# A minibinder against ribosomal protein uL18

The starting design is a helical minibinder of 93 residues that lays its first two helices and their connecting loop across the strands and loops of its target, large ribosomal subunit protein uL18 from Candidatus Daviesbacteria. No experiment backs the structures or binding outcomes here; all are predictions.

Target sequence: MKIRKRIVGTEKSPRLSVFRSSKHIYAQIIDDSQGKTLVSVSDLTISGKKTEKAYAVGKKLAEKAVKKKITEVIFDRGGFLYHGRITELAKGAREGGLKF

Starting binder sequence: SQIKLLAETVDEIMASLSSLGGYQRVFLRAVGEIMDRLDSGESLESAVESIIKKMKRVIRRLKRRGASQEIIDKGRDFRRRLKRLLDRVRASQ

On the binder's first helix, Ile3, Leu6 and Ala7 gather around target Leu44, and Met14 lies against target Tyr26, Gln28 and Ser40. In the loop, binder Ser18 meets target Ile30 and Gly35. The second helix runs from target Phe19 and Tyr26 to the target's polar loop at Ser21 to His24. Each mutant is built on and compared with the incumbent, the best design so far.

1. The binder changes aspartate 11 to glutamate, leucine 28 to methionine and aspartate 39 to serine. Asp11 grazes target Ser40, Leu28 rests on target Phe19 and Tyr26, and Asp39 contacts target Lys23 and His24. Tighter binding is computed, and this mutant becomes the incumbent. Glu11 just reaches target Lys64, Met28 keeps both aromatic partners, and Ser39 retains a hydrogen bond to target His24. Binder Gly32 gains a backbone hydrogen bond to target Tyr26. Flexible methionine may let the helix settle, but no substitution can be credited alone.

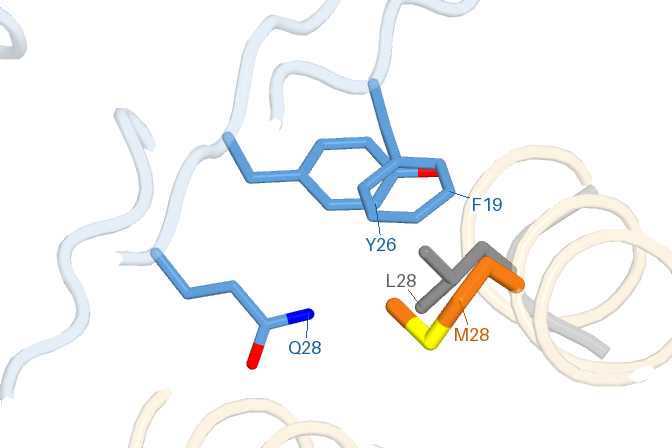
Leucine 28 to methionine, with the old side chain gray, the new one orange, and target Phe19, Tyr26 and Gln28 blue. Dashes in these pictures mark polar contacts in a single prediction; some don't hold up in repeat predictions, and the text doesn't count them.

2. This mutant changes glutamate 11 to arginine, serine 18 to histidine and valine 26 to proline. Glu11 brushes target Ser40 and Lys64, Ser18 hydrogen-bonds to target Gly35 and Thr37, and Val26 has no lasting contact. Predicted binding moves sharply downward. His18 loses those bonds and only skims target Arg15 and Asp32, while the bond from binder Gly32 disappears. Proline may also distort the second helix.

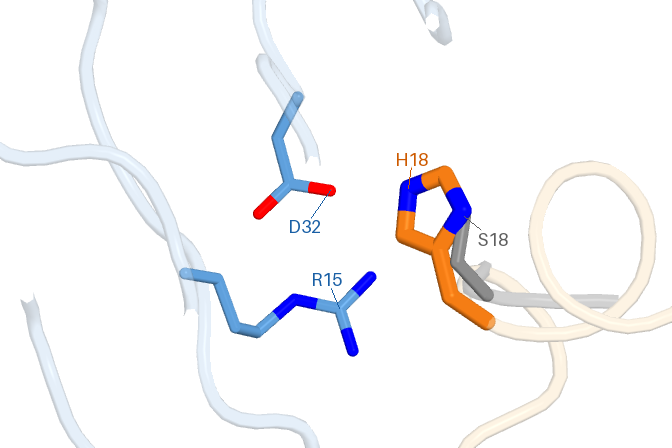
Serine 18 to histidine near target Arg15 and Asp32, with the old binder overlaid on the new pose.

3. The substitution is aspartate 36 to glutamine. Asp36 hydrogen-bonds to target Ser21 and the backbone of target Ser22 and Lys23. Modelled with the target, the mutant seems a far weaker binder. It finds no reliable placement, so its contacts cannot be read. A short, charged carboxylate probably suits this loop's hydrogen-bond donors better than a longer, neutral amide.

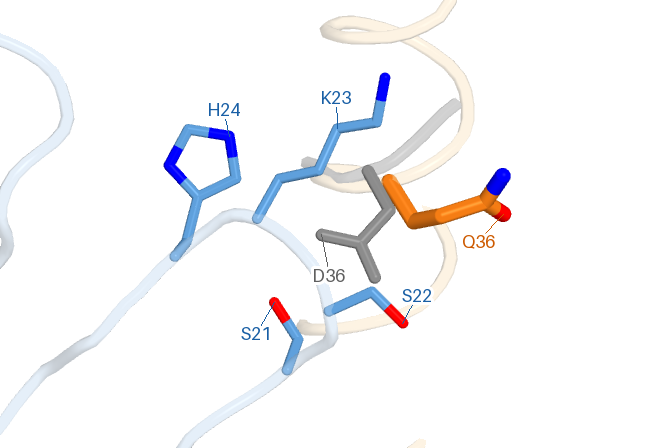
Aspartate 36 to glutamine, overlaid on the earlier design's pose beside target Ser21 to His24.

4. The binder changes methionine 14 to glycine, glutamine 24 to leucine and aspartate 36 to histidine. Met14 lies on target Tyr26, Gln28 and Ser40, Gln24 on target Phe19, and Asp36 in the target's polar loop. The mutant is predicted to engage far less strongly than the incumbent. It sits differently, with His36 now against target Arg6 and Arg15. Removing contacts from both helices probably undoes the original arrangement.

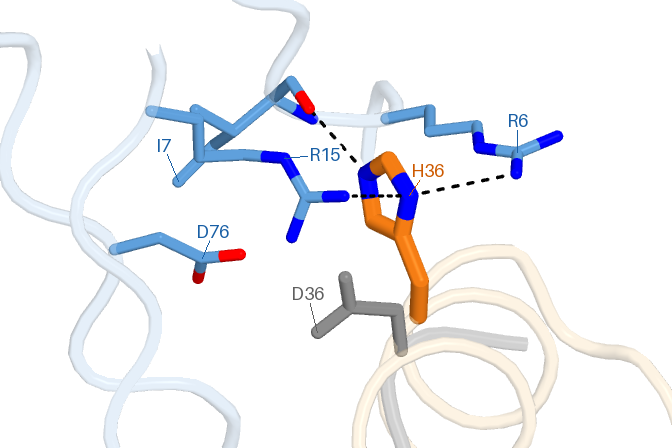
Aspartate 36 to histidine near target Arg6, Ile7 and Arg15, with the old binder overlaid on the new pose.

5. This mutant changes glycine 21 to glutamate, at a loop position with no regular target partner. Predicted binding is much weaker. Glu21 finds no partner either, while binder Ser18 leaves target Ile30 and binder Tyr23 leaves target Ile3. The loop may need a backbone shape that glycine adopts more easily.

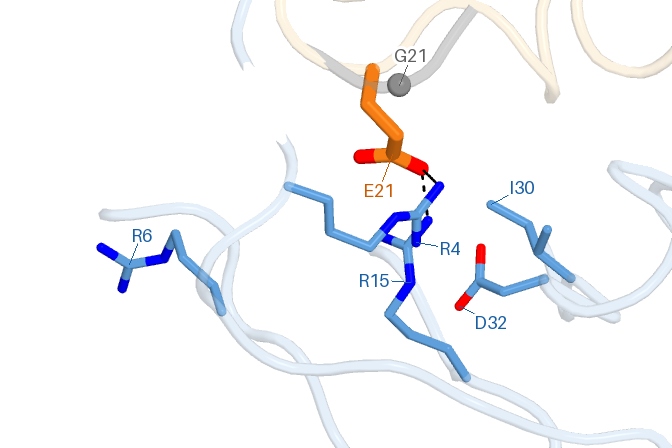
Glycine 21 to glutamate, with target Arg4, Arg6, Arg15, Ile30 and Asp32.

6. The substitutions are serine 18 to glycine and arginine 81 to lysine. Ser18 touches target Ile30 and Lys36 and hydrogen-bonds to target Gly35 and Thr37; Arg81, on the fourth helix, has no lasting contact. The computation gives tighter binding, and both substitutions carry forward. Gly18 only brushes the old partners, but binder Ser19 gains a hydrogen bond to target Asp32, even as binder Ile3 and Tyr23 lose packing. Glycine may help the loop position its neighbour, although its effect is not separated from that of Lys81.

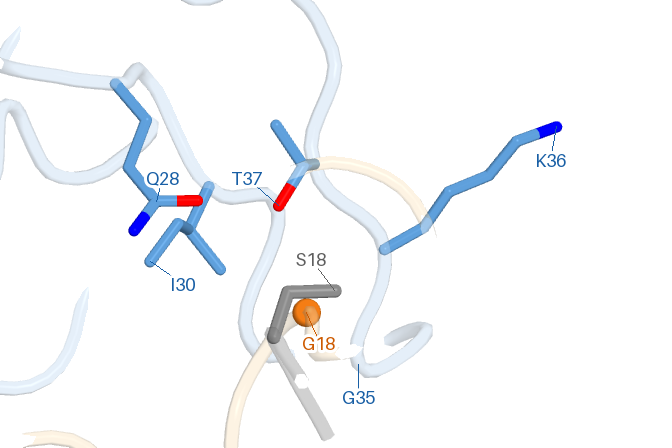
Serine 18 to glycine beside target Ile30, Gly35, Lys36 and Thr37.

7. The binder changes methionine 14 to glutamine and glycine 21 to arginine. Met14 rests on target Gln28 and Ser40, and Gly21 grazes target Arg6. The predicted direction for binding is steeply down. Gln14 keeps the same partners, while Arg21 brings its positive charge close to target Arg6. Repulsion, a stiffer loop and a more polar side chain at position 14 could each contribute.

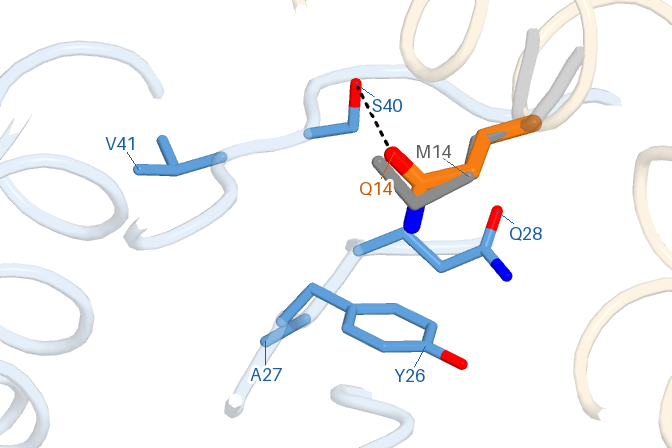
Methionine 14 to glutamine among target Tyr26, Gln28, Ser40 and Val41.

8. This mutant changes alanine 15 to lysine, where Ala15 lightly touches target Thr37. In the modelled complex, it appears to be a weaker binder. Lys15 still only grazes that threonine, although binder Glu11 gains a salt bridge with target Lys64. The contacts do not explain the loss.

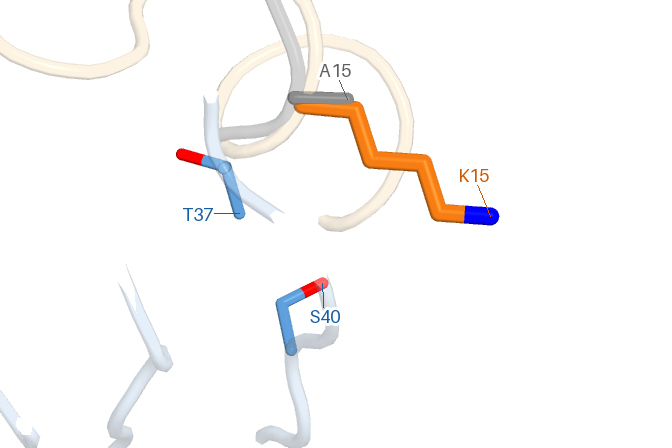
Alanine 15 to lysine near target Thr37 and Ser40.

9. The substitutions are glycine 18 to serine, serine 19 to asparagine and arginine 25 to tyrosine. Gly18 skims target Ile30 and Gly35 to Thr37, Ser19 hydrogen-bonds to target Asp32 and Gly35, and Arg25 contacts target Phe19 and the backbone of target Gly78. The mutant is expected to hold the target far less strongly than the incumbent does. Ser18 regains some contacts, but Asn19 loses both hydrogen bonds, and Tyr25 keeps only target Phe19. Those losses probably outweigh what the serine restores.

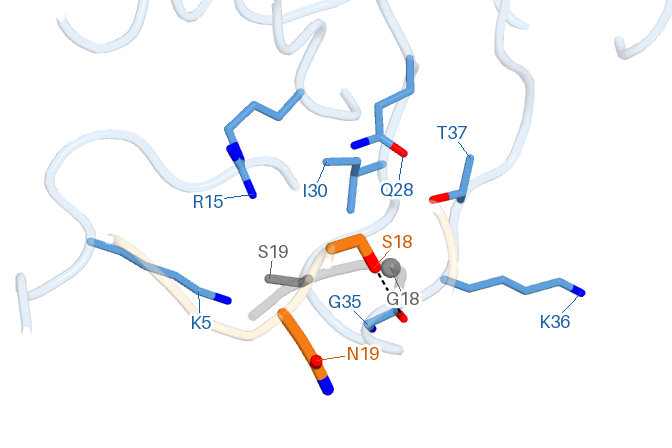
Serine 19 to asparagine and glycine 18 to serine near target Ile30, Gly35 and Thr37.

10. The binder changes glutamate 11 to isoleucine, alanine 15 to arginine and aspartate 36 to lysine. Glu11 brushes target Ser40 and Lys64, Ala15 brushes target Thr37, and Asp36 bonds to target Ser21 to Lys23. Binding after these substitutions is predicted to be much weaker. No dependable arrangement emerges. Lysine cannot accept aspartate's hydrogen bonds and may repel target Lys23, though the other substitutions could also matter.

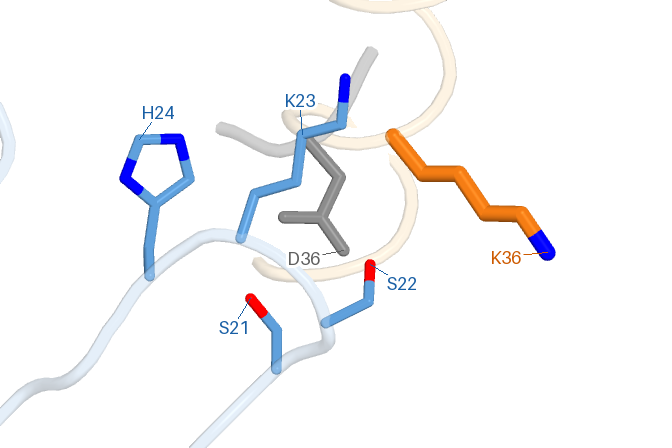
Aspartate 36 to lysine, with target Ser21, Ser22, Lys23 and His24.

11. This mutant changes leucine 6 to valine, arginine 29 to leucine and aspartate 36 to glutamate. Leu6 leans on target Leu44, Arg29 grazes target Phe19, and Asp36 holds the target's polar loop. Far weaker binding is computed. Leu29 settles against target Phe19, but Val6 scarcely reaches its partner and Glu36 bonds only to target Ser22. Binder Met28, Gly32 and Met35 lose backbone hydrogen bonds to target Tyr26 and His24. Glutamate keeps the charge, so its extra length may be displacing the helix.

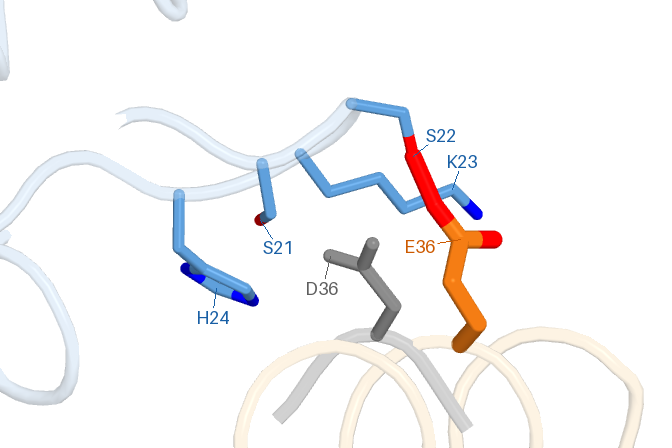
Aspartate 36 to glutamate beside target Ser21 to His24.

12. The substitutions are glycine 22 to phenylalanine and serine 68 to asparagine, both in loops. Gly22 lightly touches target Arg6, and Ser68 has no regular partner. Predicted binding falls a long way. Neither new residue makes lasting contact, though binder Arg25 now meets target Phe80. The contacts offer no clear cause; losing glycine may strain the loop.

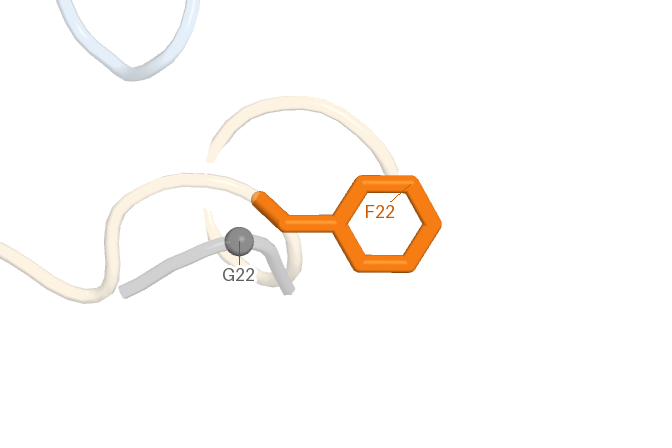
Glycine 22 to phenylalanine, with the old binder overlaid on the new pose and no target residue near enough to draw.

13. The binder changes serine 19 to asparagine alone. Ser19 hydrogen-bonds to target Asp32 and pairs backbone to backbone with target Gly35. As modelled, the mutant looks a much weaker binder. Asn19 trades these partners for target Arg6, Ile7 and Arg15. The small hydroxyl probably fits a site that the larger amide cannot, which may also account for much of the loss in mutant 9.

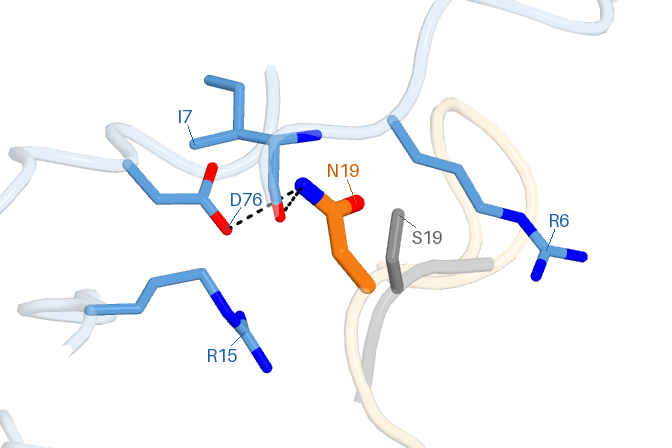
Serine 19 to asparagine near target Arg6, Ile7 and Arg15, with the old binder overlaid on the new pose.

14. This mutant changes glutamate 11 to alanine and leucine 20 to tyrosine. Glu11 skims target Ser40 and Lys64, while Leu20, in the loop, has no lasting contact. It is predicted to engage less strongly than the incumbent. Ala11 no longer reaches target Lys64, and Tyr20 gains no partner. Lost charge attraction is plausible, but so is a disturbed loop.

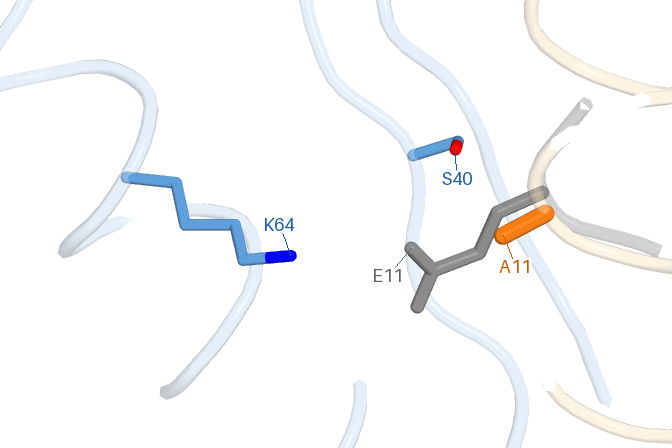
Glutamate 11 to alanine near target Ser40 and Lys64.

15. The substitutions are isoleucine 3 to valine, glutamate 11 to asparagine and serine 39 to asparagine. Ile3 grazes target Leu44 and Thr45, Glu11 grazes target Ser40 and Lys64, and Ser39 hydrogen-bonds to target His24. Expected binding is much weaker. The binder shifts: Val3 meets target Leu44, Asn11 bonds to target Tyr26, Thr37 and Ser40, and Asn39 touches target His24 without bonding. Binder Ser19 and Met28 lose backbone hydrogen bonds, so the new contacts seem to come at the expense of better ones.

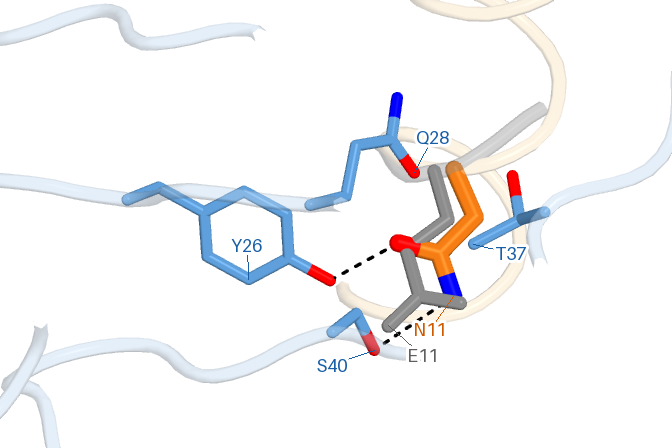
Glutamate 11 to asparagine near target Tyr26, Thr37 and Ser40, with the old binder overlaid on the new pose.

16. The binder changes alanine 15 to methionine, where Ala15 just reaches target Thr37. Computed binding is tighter, and this mutant becomes the incumbent. Met15 stretches over target Thr37, Leu38 and Val39. Binder Met14 adds contacts with target Gln28 and Val41, and binder Glu11 forms a salt bridge with target Lys64. That bridge also appears with Lys15 in mutant 8, so nonpolar packing along the strand is the likelier source of the gain.

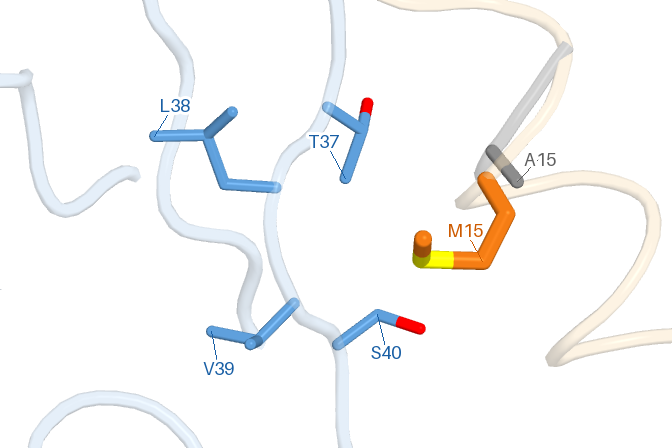
Alanine 15 to methionine beside target Thr37, Leu38 and Val39.

17. This mutant changes glutamine 24 to leucine, methionine 28 to isoleucine and serine 40 to asparagine. Gln24 hydrogen-bonds to target Gln28, Met28 covers target Phe19 and Tyr26, and binder Ser40 brushes target Lys23. The binding prediction heads sharply downward. Asn40 bonds to that lysine, but Leu24 cannot make glutamine's bond and Ile28 loses target Tyr26. Binder Gly32 and Met35 also lose backbone bonds. Isoleucine, branched near the backbone, may hold the helix away, though its share is uncertain.

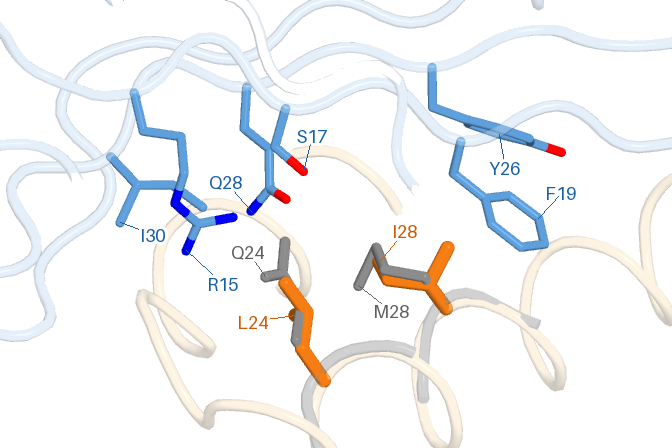
Methionine 28 to isoleucine and glutamine 24 to leucine near target Phe19, Tyr26 and Gln28.

18. The substitution is glycine 32 to tyrosine. The backbone of Gly32 hydrogen-bonds to target Tyr26. Modelled in the complex, the mutant seems a far weaker binder. Tyr32 presses against target Ser21, His24 and Tyr26, but the glycine's bond goes, along with hydrogen bonds from binder Gln24, Met28 and Asp36. The ring probably wedges apart surfaces that need to lie close.

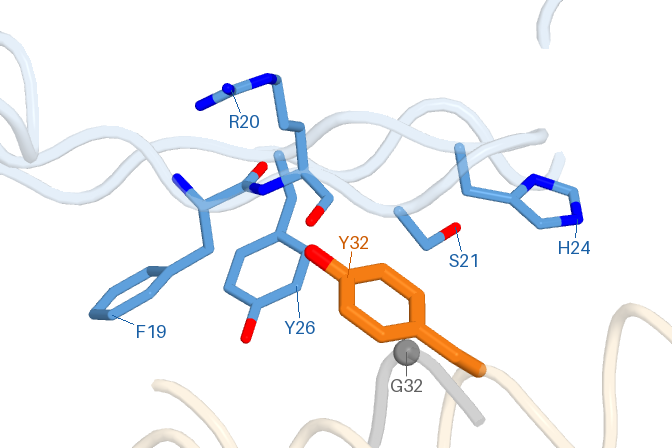
Glycine 32 to tyrosine among target Phe19, Ser21, His24 and Tyr26.

The best design is mutant 16, predicted to bind far better than the start, with a confidently modelled interface. It carries Glu11, Met15, Gly18, Met28, Ser39 and Lys81.

Final binder sequence: SQIKLLAETVEEIMMSLGSLGGYQRVFMRAVGEIMDRLSSGESLESAVESIIKKMKRVIRRLKRRGASQEIIDKGRDFRRKLKRLLDRVRASQ

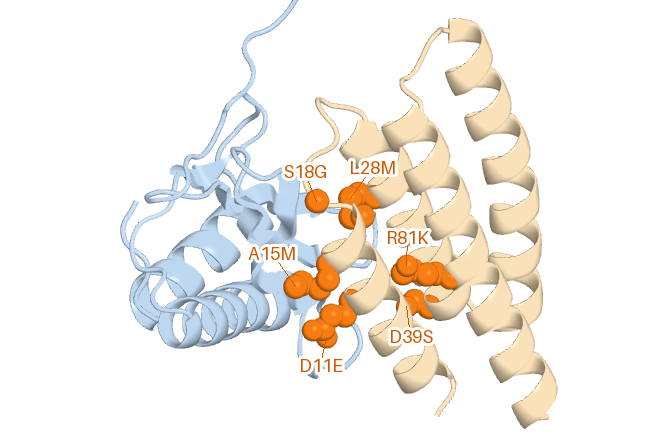
The final complex, with the target pale blue, the binder pale orange and side chains that differ from the start as orange spheres.

On the binder's first helix, the predictions favor nonpolar side chains: Leu6 and Ala7 against target Leu44, and Met14 and Met15 across the target's strands, with acidic Glu11 alongside to meet target Lys64. In the binder's loop they favor small residues, with Ser19 bonding to target Asp32 and Gly35, glycine at 21, and probably glycine at 18 and 22.

On the second helix, they favor Gln24 bonding to target Gln28, flexible Met28 over target Phe19 and Tyr26, and no side chain at 32. Binder Met35 and Ser39 meet target His24, and the short carboxylate of Asp36 holds the target's polar loop. The predictions argue against replacing Asp36, adding bulk at binder positions 19, 21 or 32, placing lysine at 15, or gaining new contacts at the cost of the backbone hydrogen bonds to target Tyr26 and His24.